The surface covered by the binder combined a stretch of β-strand with neighbouring loops, offering exposed backbone, charged side chains and small hydrophobic patches. It belonged to 6-carboxy-5,6,7,8-tetrahydropterin synthase from Cyanophyceae.

Target sequence: MSKWKLVTEFTFDSAHYIRDYDGPCGRMHGHTYTVRLEATSSTLHASEHCPHPVMVADFKSLRWAKKDVTKGGLDHGILNDILPDNYETTAEMIAQYIYDETKKRIPEGVQLKVAVSETPNSWVEYEE

Starting minibinder, 80 residues: ERVRLRVEVEDEDGEREVIEGEAELQPLPSSDDPSVFIFLDNDIFIFYREGDKLYFKFYRADDRGRPRQVPARILSLERV

Co-folded model of the target and the binder:
Amino acid sequence: MSKWKLVTEFTFDSAHYIRDYDGPCGRMHGHTYTVRLEATSSTLHASEHCPHPVMVADFKSLRWAKKDVTKGGLDHGILNDILPDNYETTAEMIAQYIYDETKKRIPEGVQLKVAVSETPNSWVEYEE
Amino acid sequence: ERVRLRVEVEDEDGEREVIEGEAELQPLPSSDDPSVFIFLDNDIFIFYREGDKLYFKFYRADDRGRPRQVPARILSLERV
């Protein structure tokens, strides 16, 4: 069966610390985070910006996290302030958070994978 | 790079205070909207651009130790 895979990548700048971590990561510090999203579907969908079913998911829905924190994104903020209490600010839990929030914004049935990087050489991927 | 800064902040009671000190800049590599972080004790400053304008945010720990955005105004900022 044929399917489409949409891939998009963006960055955001945010500070964080890892609670109770013994080492530098336990002190507040900043990163440029890179986020890569892969959305896969065998069907195409409309969005709030286009009534025709011609996309896997709207790029605006996938890239919400790139926005400034005052506009509902993650950029220019402190992750420990932004993320709900049930998330720690490790790359793994940031990826899970982005996954959970992105799923709310895209059509049901779209398969999503989220990858997050704090440094050029390391990535964490999350999918369900 | 180090800077000396003076910042007026407003606490939860509406009282104003001036913070001053020297701190190291942490510039972050960003291809589109570079940010600069300053960490001074438990206070966090974030400088960033949107278009031609420079903005900043200030965070301070609340009663539970969580960093929360607080109203603030830069009075001076100079390289040391």
């Amino acid at each position: 069966m044929s399917k489409w895979k949409l891939v998009t990548e963006f960055t955001f700048d945010s500070a964080h610390y890892i609670r109770d971590y013994d080492g530098p990561c336990g002190r507040m510090h900043g990163h440029t985070y890179t986020v890569r999203l892969e959305a896969t579907s065998s069907t195409l969908h409309a969005s709030e910006h286009c009534p025709h079913p011609v996309m896997v998911a709207d790029f605006k829905s996938l890239r919400w996290a790139k926005k400034d924190v005052t506009k509902g994104g993650l950029d220019h903020g402190i992750l420990n302030d932004i993320l709900p209490d049930n998330y720690e600010t490790t790359a793994e839990m940031i990826a899970q958070y982005i996954y959970d929030e992105t799923k709310k914004r895209i059509p049901e049935g779209v398969q999503l994978k989220v990858a997050v990087s704090e440094t050029p050489n390391s990535w964490v991927e999350y999918e369900e | 790079e180090r800077v000396r800064l003076r910042v007026e902040v407003e606490d939860e009671d509406g009282e104003r205070e001036v913070i001053e000190g020297e701190a190291e800049l942490q510039p972050l590599p960003s291809s589109d909207d570079p940010s600069v972080f300053i960490f001074l004790d438990n206070d966090i400053f974030i400088f960033y651009r949107e278009g031609d304008k420079l903005y900043f945010k200030f965070y301070r720990a609340d009663d539970r130790g969580r960093p929360r955005q607080v109203p603030a105004r830069i009075l001076s900022l100079e390289r040391v």

Every structure and binding effect here was computed rather than measured. Each candidate was built from, and compared with, the best design so far, called the template. All changes were to the binder.

## Candidate 1: F37K and E50M

F37, on strand 3, lay against target D13, S14 and A15, while E50, on strand 4, formed a salt bridge with target K71. Against the template, this pair likely lost on binding by a wide margin. No reliable complex emerged. Burying lysine's charge in place of a flat ring may have been costly, but neither change was tested alone.

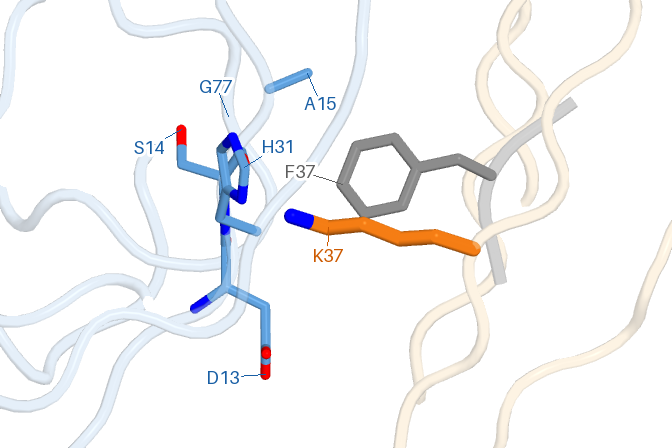
F37K near target D13, S14 and A15, with the old side chain gray, the new one orange and target residues blue. Throughout, dashed lines are the polar contacts of just the one model drawn; the description keeps to bonds found in a majority of the models.

## Candidate 2: D33Q and Y59W

Loop residue D33 grazed target D13 and H76, and Y59, on strand 5, rested on target I78. Together the changes had essentially no effect on predicted binding, so the template stayed. W59 reached target G77 as well as I78, but binder I46 lost G77 and contacts with target D13 thinned, suggesting an even trade.

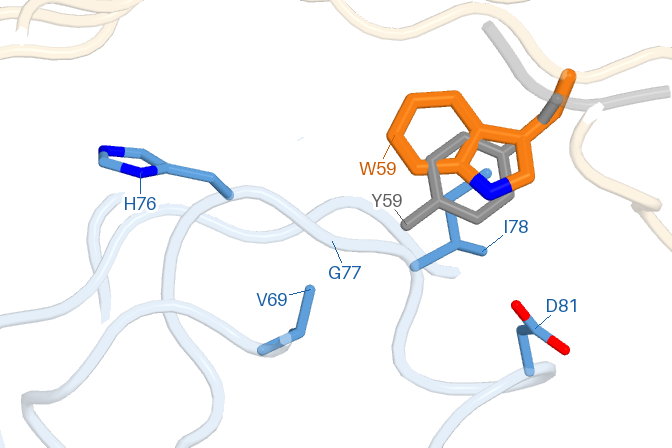
Y59W beside target G77 and I78.

## Candidate 3: I44V and K57R

I44, on strand 4, touched target M28 and I78. K57, on strand 5, paired with target D68 and leaned on H76. When these changes were modeled, the complex was stabilized, and both entered the template.

V44 retained only target I78. R57 kept the salt bridge, met target V69 and hydrogen-bonded to the backbone of H76. Arginine's broad guanidinium group can serve several partners at once, a plausible advantage, although its contribution was not separated from valine's.

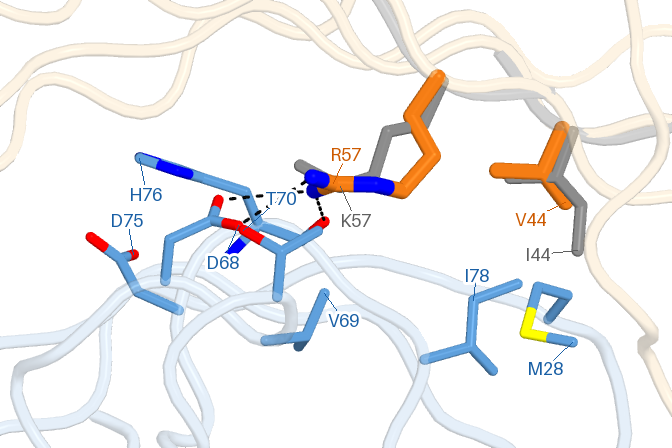
K57R and I44V with target M28, D68, V69, H76 and I78.

## Candidate 4: L28R and R57T

L28, on strand 2, covered target D13, G30 and H31, while R57 engaged target D68, V69 and H76. Predicted binding suffered severely, and the binder could not be placed with confidence. Threonine cannot form the salt bridge, and arginine may have fitted poorly in leucine's place; either could have been responsible.

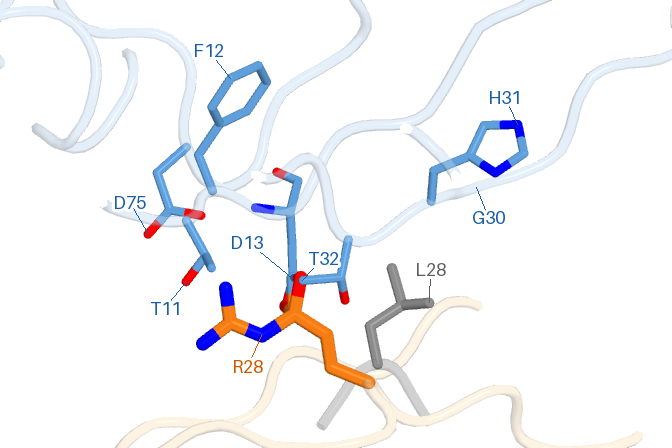
L28R facing target D13, G30 and H31.

## Candidate 5: V44T and Y59E

V44 touched target I78, and Y59 lay over target G77, I78 and D81. This candidate's affinity was estimated to be far lower than the template's, with no dependable binding geometry. Both changes added polarity beside the hydrophobic target I78, and glutamate may also have been repelled by D81.

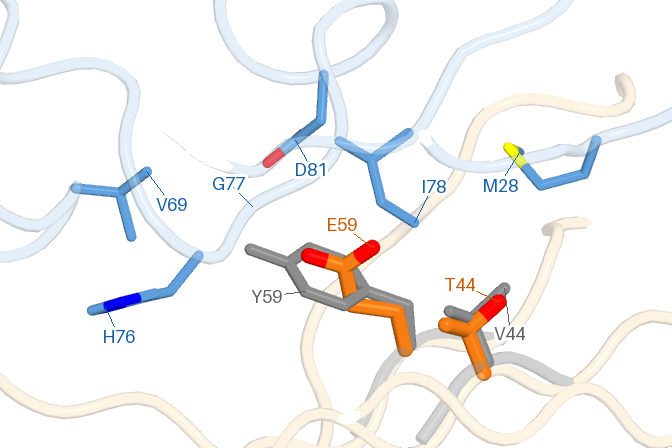
Y59E and V44T, laid onto the earlier design's pose, near target I78 and D81.

## Candidate 6: F37T and Y59K

The F37 ring spanned target D13 to A15, and the Y59 ring met target G77, I78 and D81. The variant was predicted to lose much of its affinity. Its position on the target was uncertain. Removing both aromatic faces probably cost too much packing, even though lysine could in principle complement target D81.

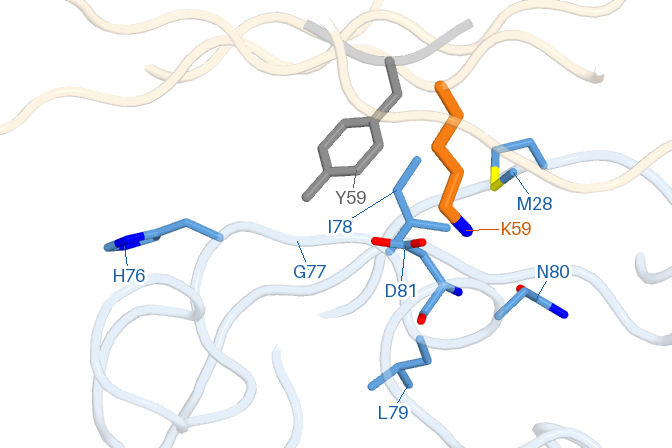
Y59K, laid onto the earlier design's pose, near target G77, I78 and D81.

## Candidate 7: I46L and G65A

I46, on strand 4, sat against target H76 and G77, and G65, on strand 6, brushed target Y17. The candidate likely lost heavily to the template on binding, and no trustworthy complex was obtained. Leucine branches differently from isoleucine, and alanine restricts backbone angles open to glycine, so either modest change might have disturbed the fit.

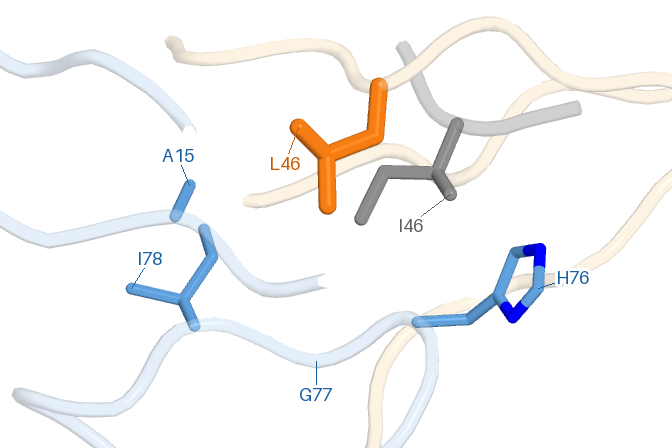
I46L next to target H76 and G77.

## Candidate 8: Y59W

Y59, in contact with target G77, I78 and D81, was now changed alone. Tryptophan greatly weakened predicted binding. W59 kept G77 and I78 and hydrogen-bonded to D81, while binder R57 lost target V69. These small shifts did not explain so large a drop.

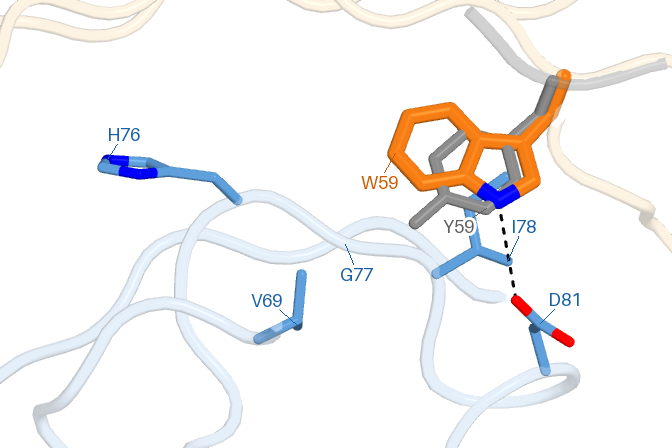
Y59W among target V69, G77, I78 and D81.

## Candidate 9: Y48W and A61I

Y48, on strand 4, leaned on target H76, whereas A61, on strand 5, had no lasting partner. When the pair was modeled, the complex became more stable, and both changes were carried forward.

W48 both packed against and hydrogen-bonded to target H76, and I61 reached target M28. Binder S31 also engaged target T11, D13 and T32, although contacts with G30 were lost. The indole ring and the larger aliphatic side chain may each have filled unused space, but their shares could not be separated.

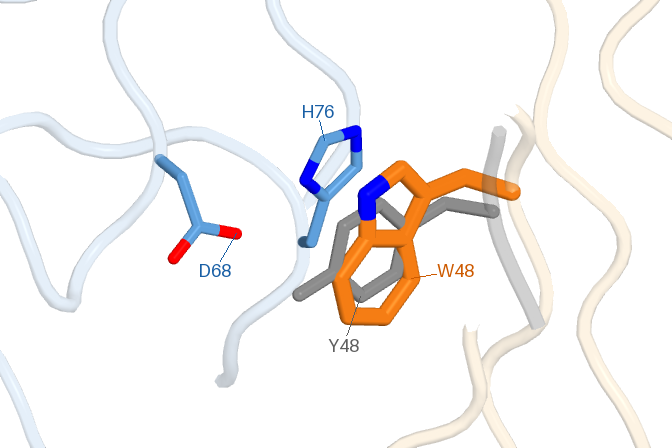
Y48W with target D68 and H76.

## Candidate 10: S35N

S35, on strand 3, held target D13 through packing and both backbone and side-chain hydrogen bonds. Computed binding suffered greatly. N35 kept its side-chain contacts but lost the backbone bond, and binder S31 and D32 lost hydrogen bonds to target T11. The longer side chain may have pushed the adjoining loop out of position.

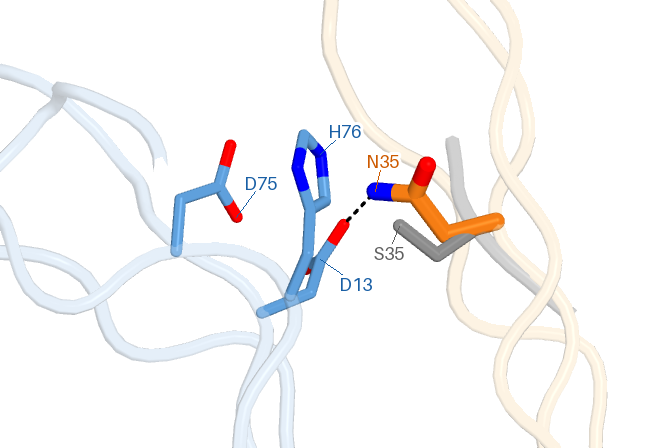
S35N near target D13, D75 and H76.

## Candidate 11: F47L

F47, on strand 4, made no sustained contact with the target. The variant's affinity was estimated to be higher than the template's, and the change was kept. L47 also stayed clear of the target, while binder Q26 regained target G30 and binder F39 lost target A15. The effect was presumably indirect, perhaps an adjustment of the binder's sheet.

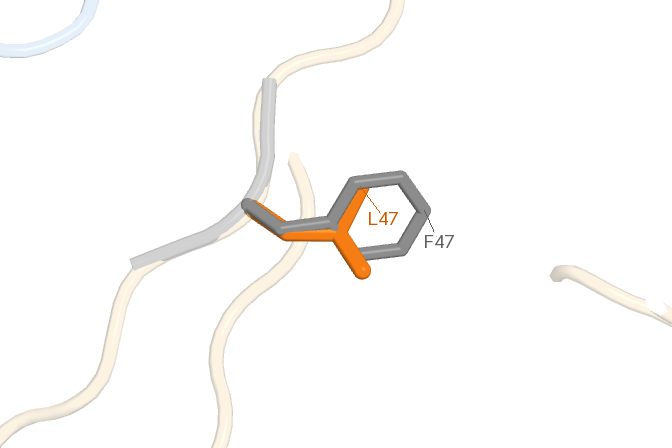
F47L, with no target residue near enough to be drawn.

## Candidate 12: D32G and D43Y

Loop residue D32 hydrogen-bonded to target T11 and formed a salt bridge with K66; D43, on strand 4, had no regular partner. The variant lost affinity in the prediction. Neither new residue engaged the target, and binder D33 also lost its bridge to target K66. Loosening of this loop was the likelier cause, though D43Y could not be excluded.

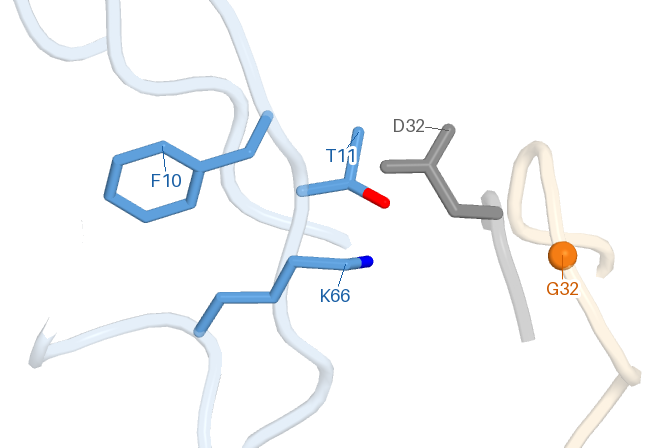
D32G beside target F10, T11 and K66.

## Candidate 13: S31D and D41P

S31 hydrogen-bonded to target T11 and D13 and touched T32, while D41, also in a loop, had no stable target contact. Against the template, the pair likely lost badly on binding. Neither replacement held the target, and binder Q26 and L28 lost contacts too. Aspartate may have been repelled by target D13, or proline may have strained its own loop.

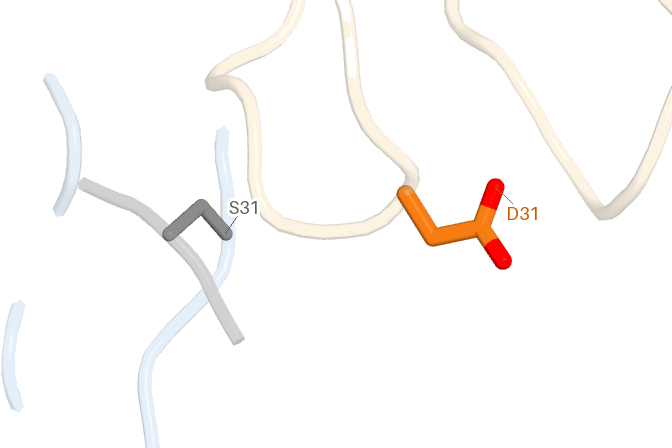
S31D, with the old binder laid onto the new pose and no target residue close enough to draw.

## Candidate 14: Y59W

In the current template, Y59 rested on target G77 and I78. Tryptophan had no appreciable effect on predicted binding and was not adopted. W59 kept both contacts, and binder R57 again lost target V69, so that loss alone was unlikely to explain candidate 8. Tolerance of the larger ring apparently depended on the surrounding sequence.

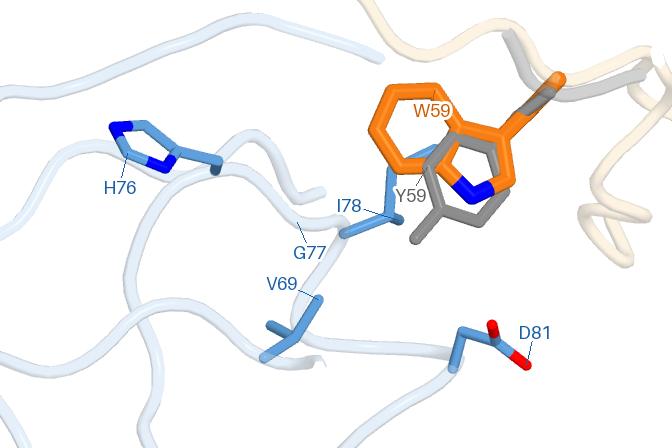
Y59W alongside target V69, G77 and I78.

## Candidate 15: S30A

Loop residue S30 only skimmed target T32. When alanine was modeled, the complex was essentially unaffected, and the template was retained. A30 made the same glancing contact, suggesting that the hydroxyl had contributed little.

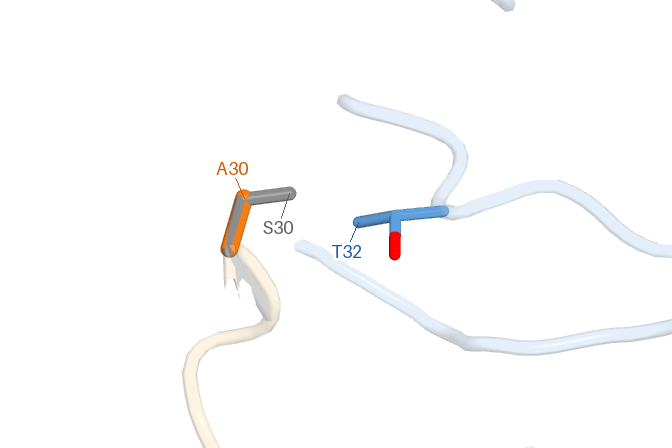
S30A near target T32.

## Candidate 16: F37L and R57K

F37 covered target D13, S14 and A15, and R57 engaged target D68, V69 and H76. With these changes, predicted binding suffered. L37 touched target G30 instead, while K57 kept the salt bridge and the bond to the H76 backbone but lost V69. Preserving hydrophobicity and charge was apparently insufficient, so shape probably mattered at one or both positions.

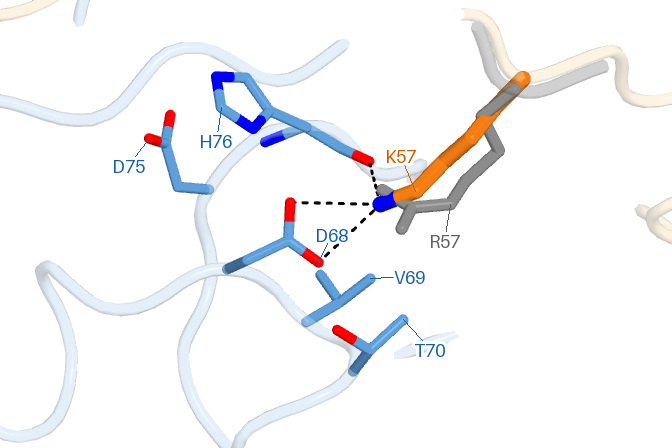
R57K with target D68, V69 and H76.

## What the target favored

Candidate 11 was the best design overall, carrying I44V, F47L, Y48W, K57R and A61I. It was predicted to bind far better than the starting design, and its interface was modeled with confidence.

Final sequence: ERVRLRVEVEDEDGEREVIEGEAELQPLPSSDDPSVFIFLDNDVFILWREGDKLYFRFYRIDDRGRPRQVPARILSLERV

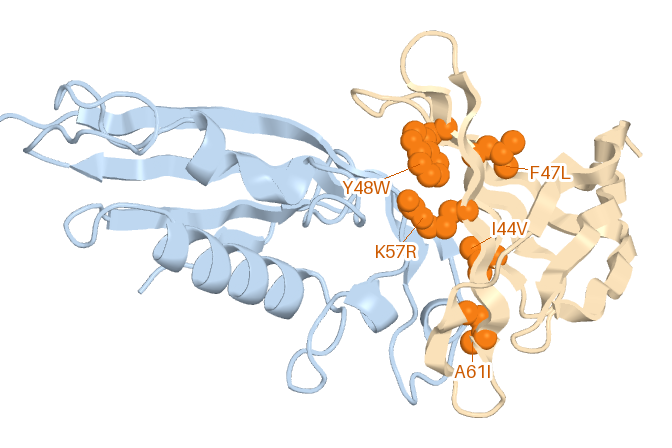
The final complex, with the target pale blue, the binder pale orange and side chains that differ from the start as orange spheres.

Along the target's strands, the predictions favored small hydrogen-bonding side chains at binder S31 and S35, facing target D13, and an acid at binder D32 for target T11 and K66. Beside them, binder L28, F37 and F39 supplied hydrophobic cover.

Over the target's loops, they favored arginine at binder position 57 for target D68 and the H76 backbone, tryptophan at 48 for H76, and tyrosine at 59 for G77 and I78. Branched aliphatic side chains at binder positions 44, 46 and 61 met target I78, H76/G77 and M28, respectively.

The predictions disfavored candidates that put charged or small polar residues at the hydrophobic positions, enlarged binder S35, or removed the polar contacts of binder S31 or D32, and tryptophan at 59 never improved on tyrosine. Even the conservative pairing of I46L with G65A fared poorly. Most of these preferences came from paired changes, so they applied more firmly to combinations than to single residues.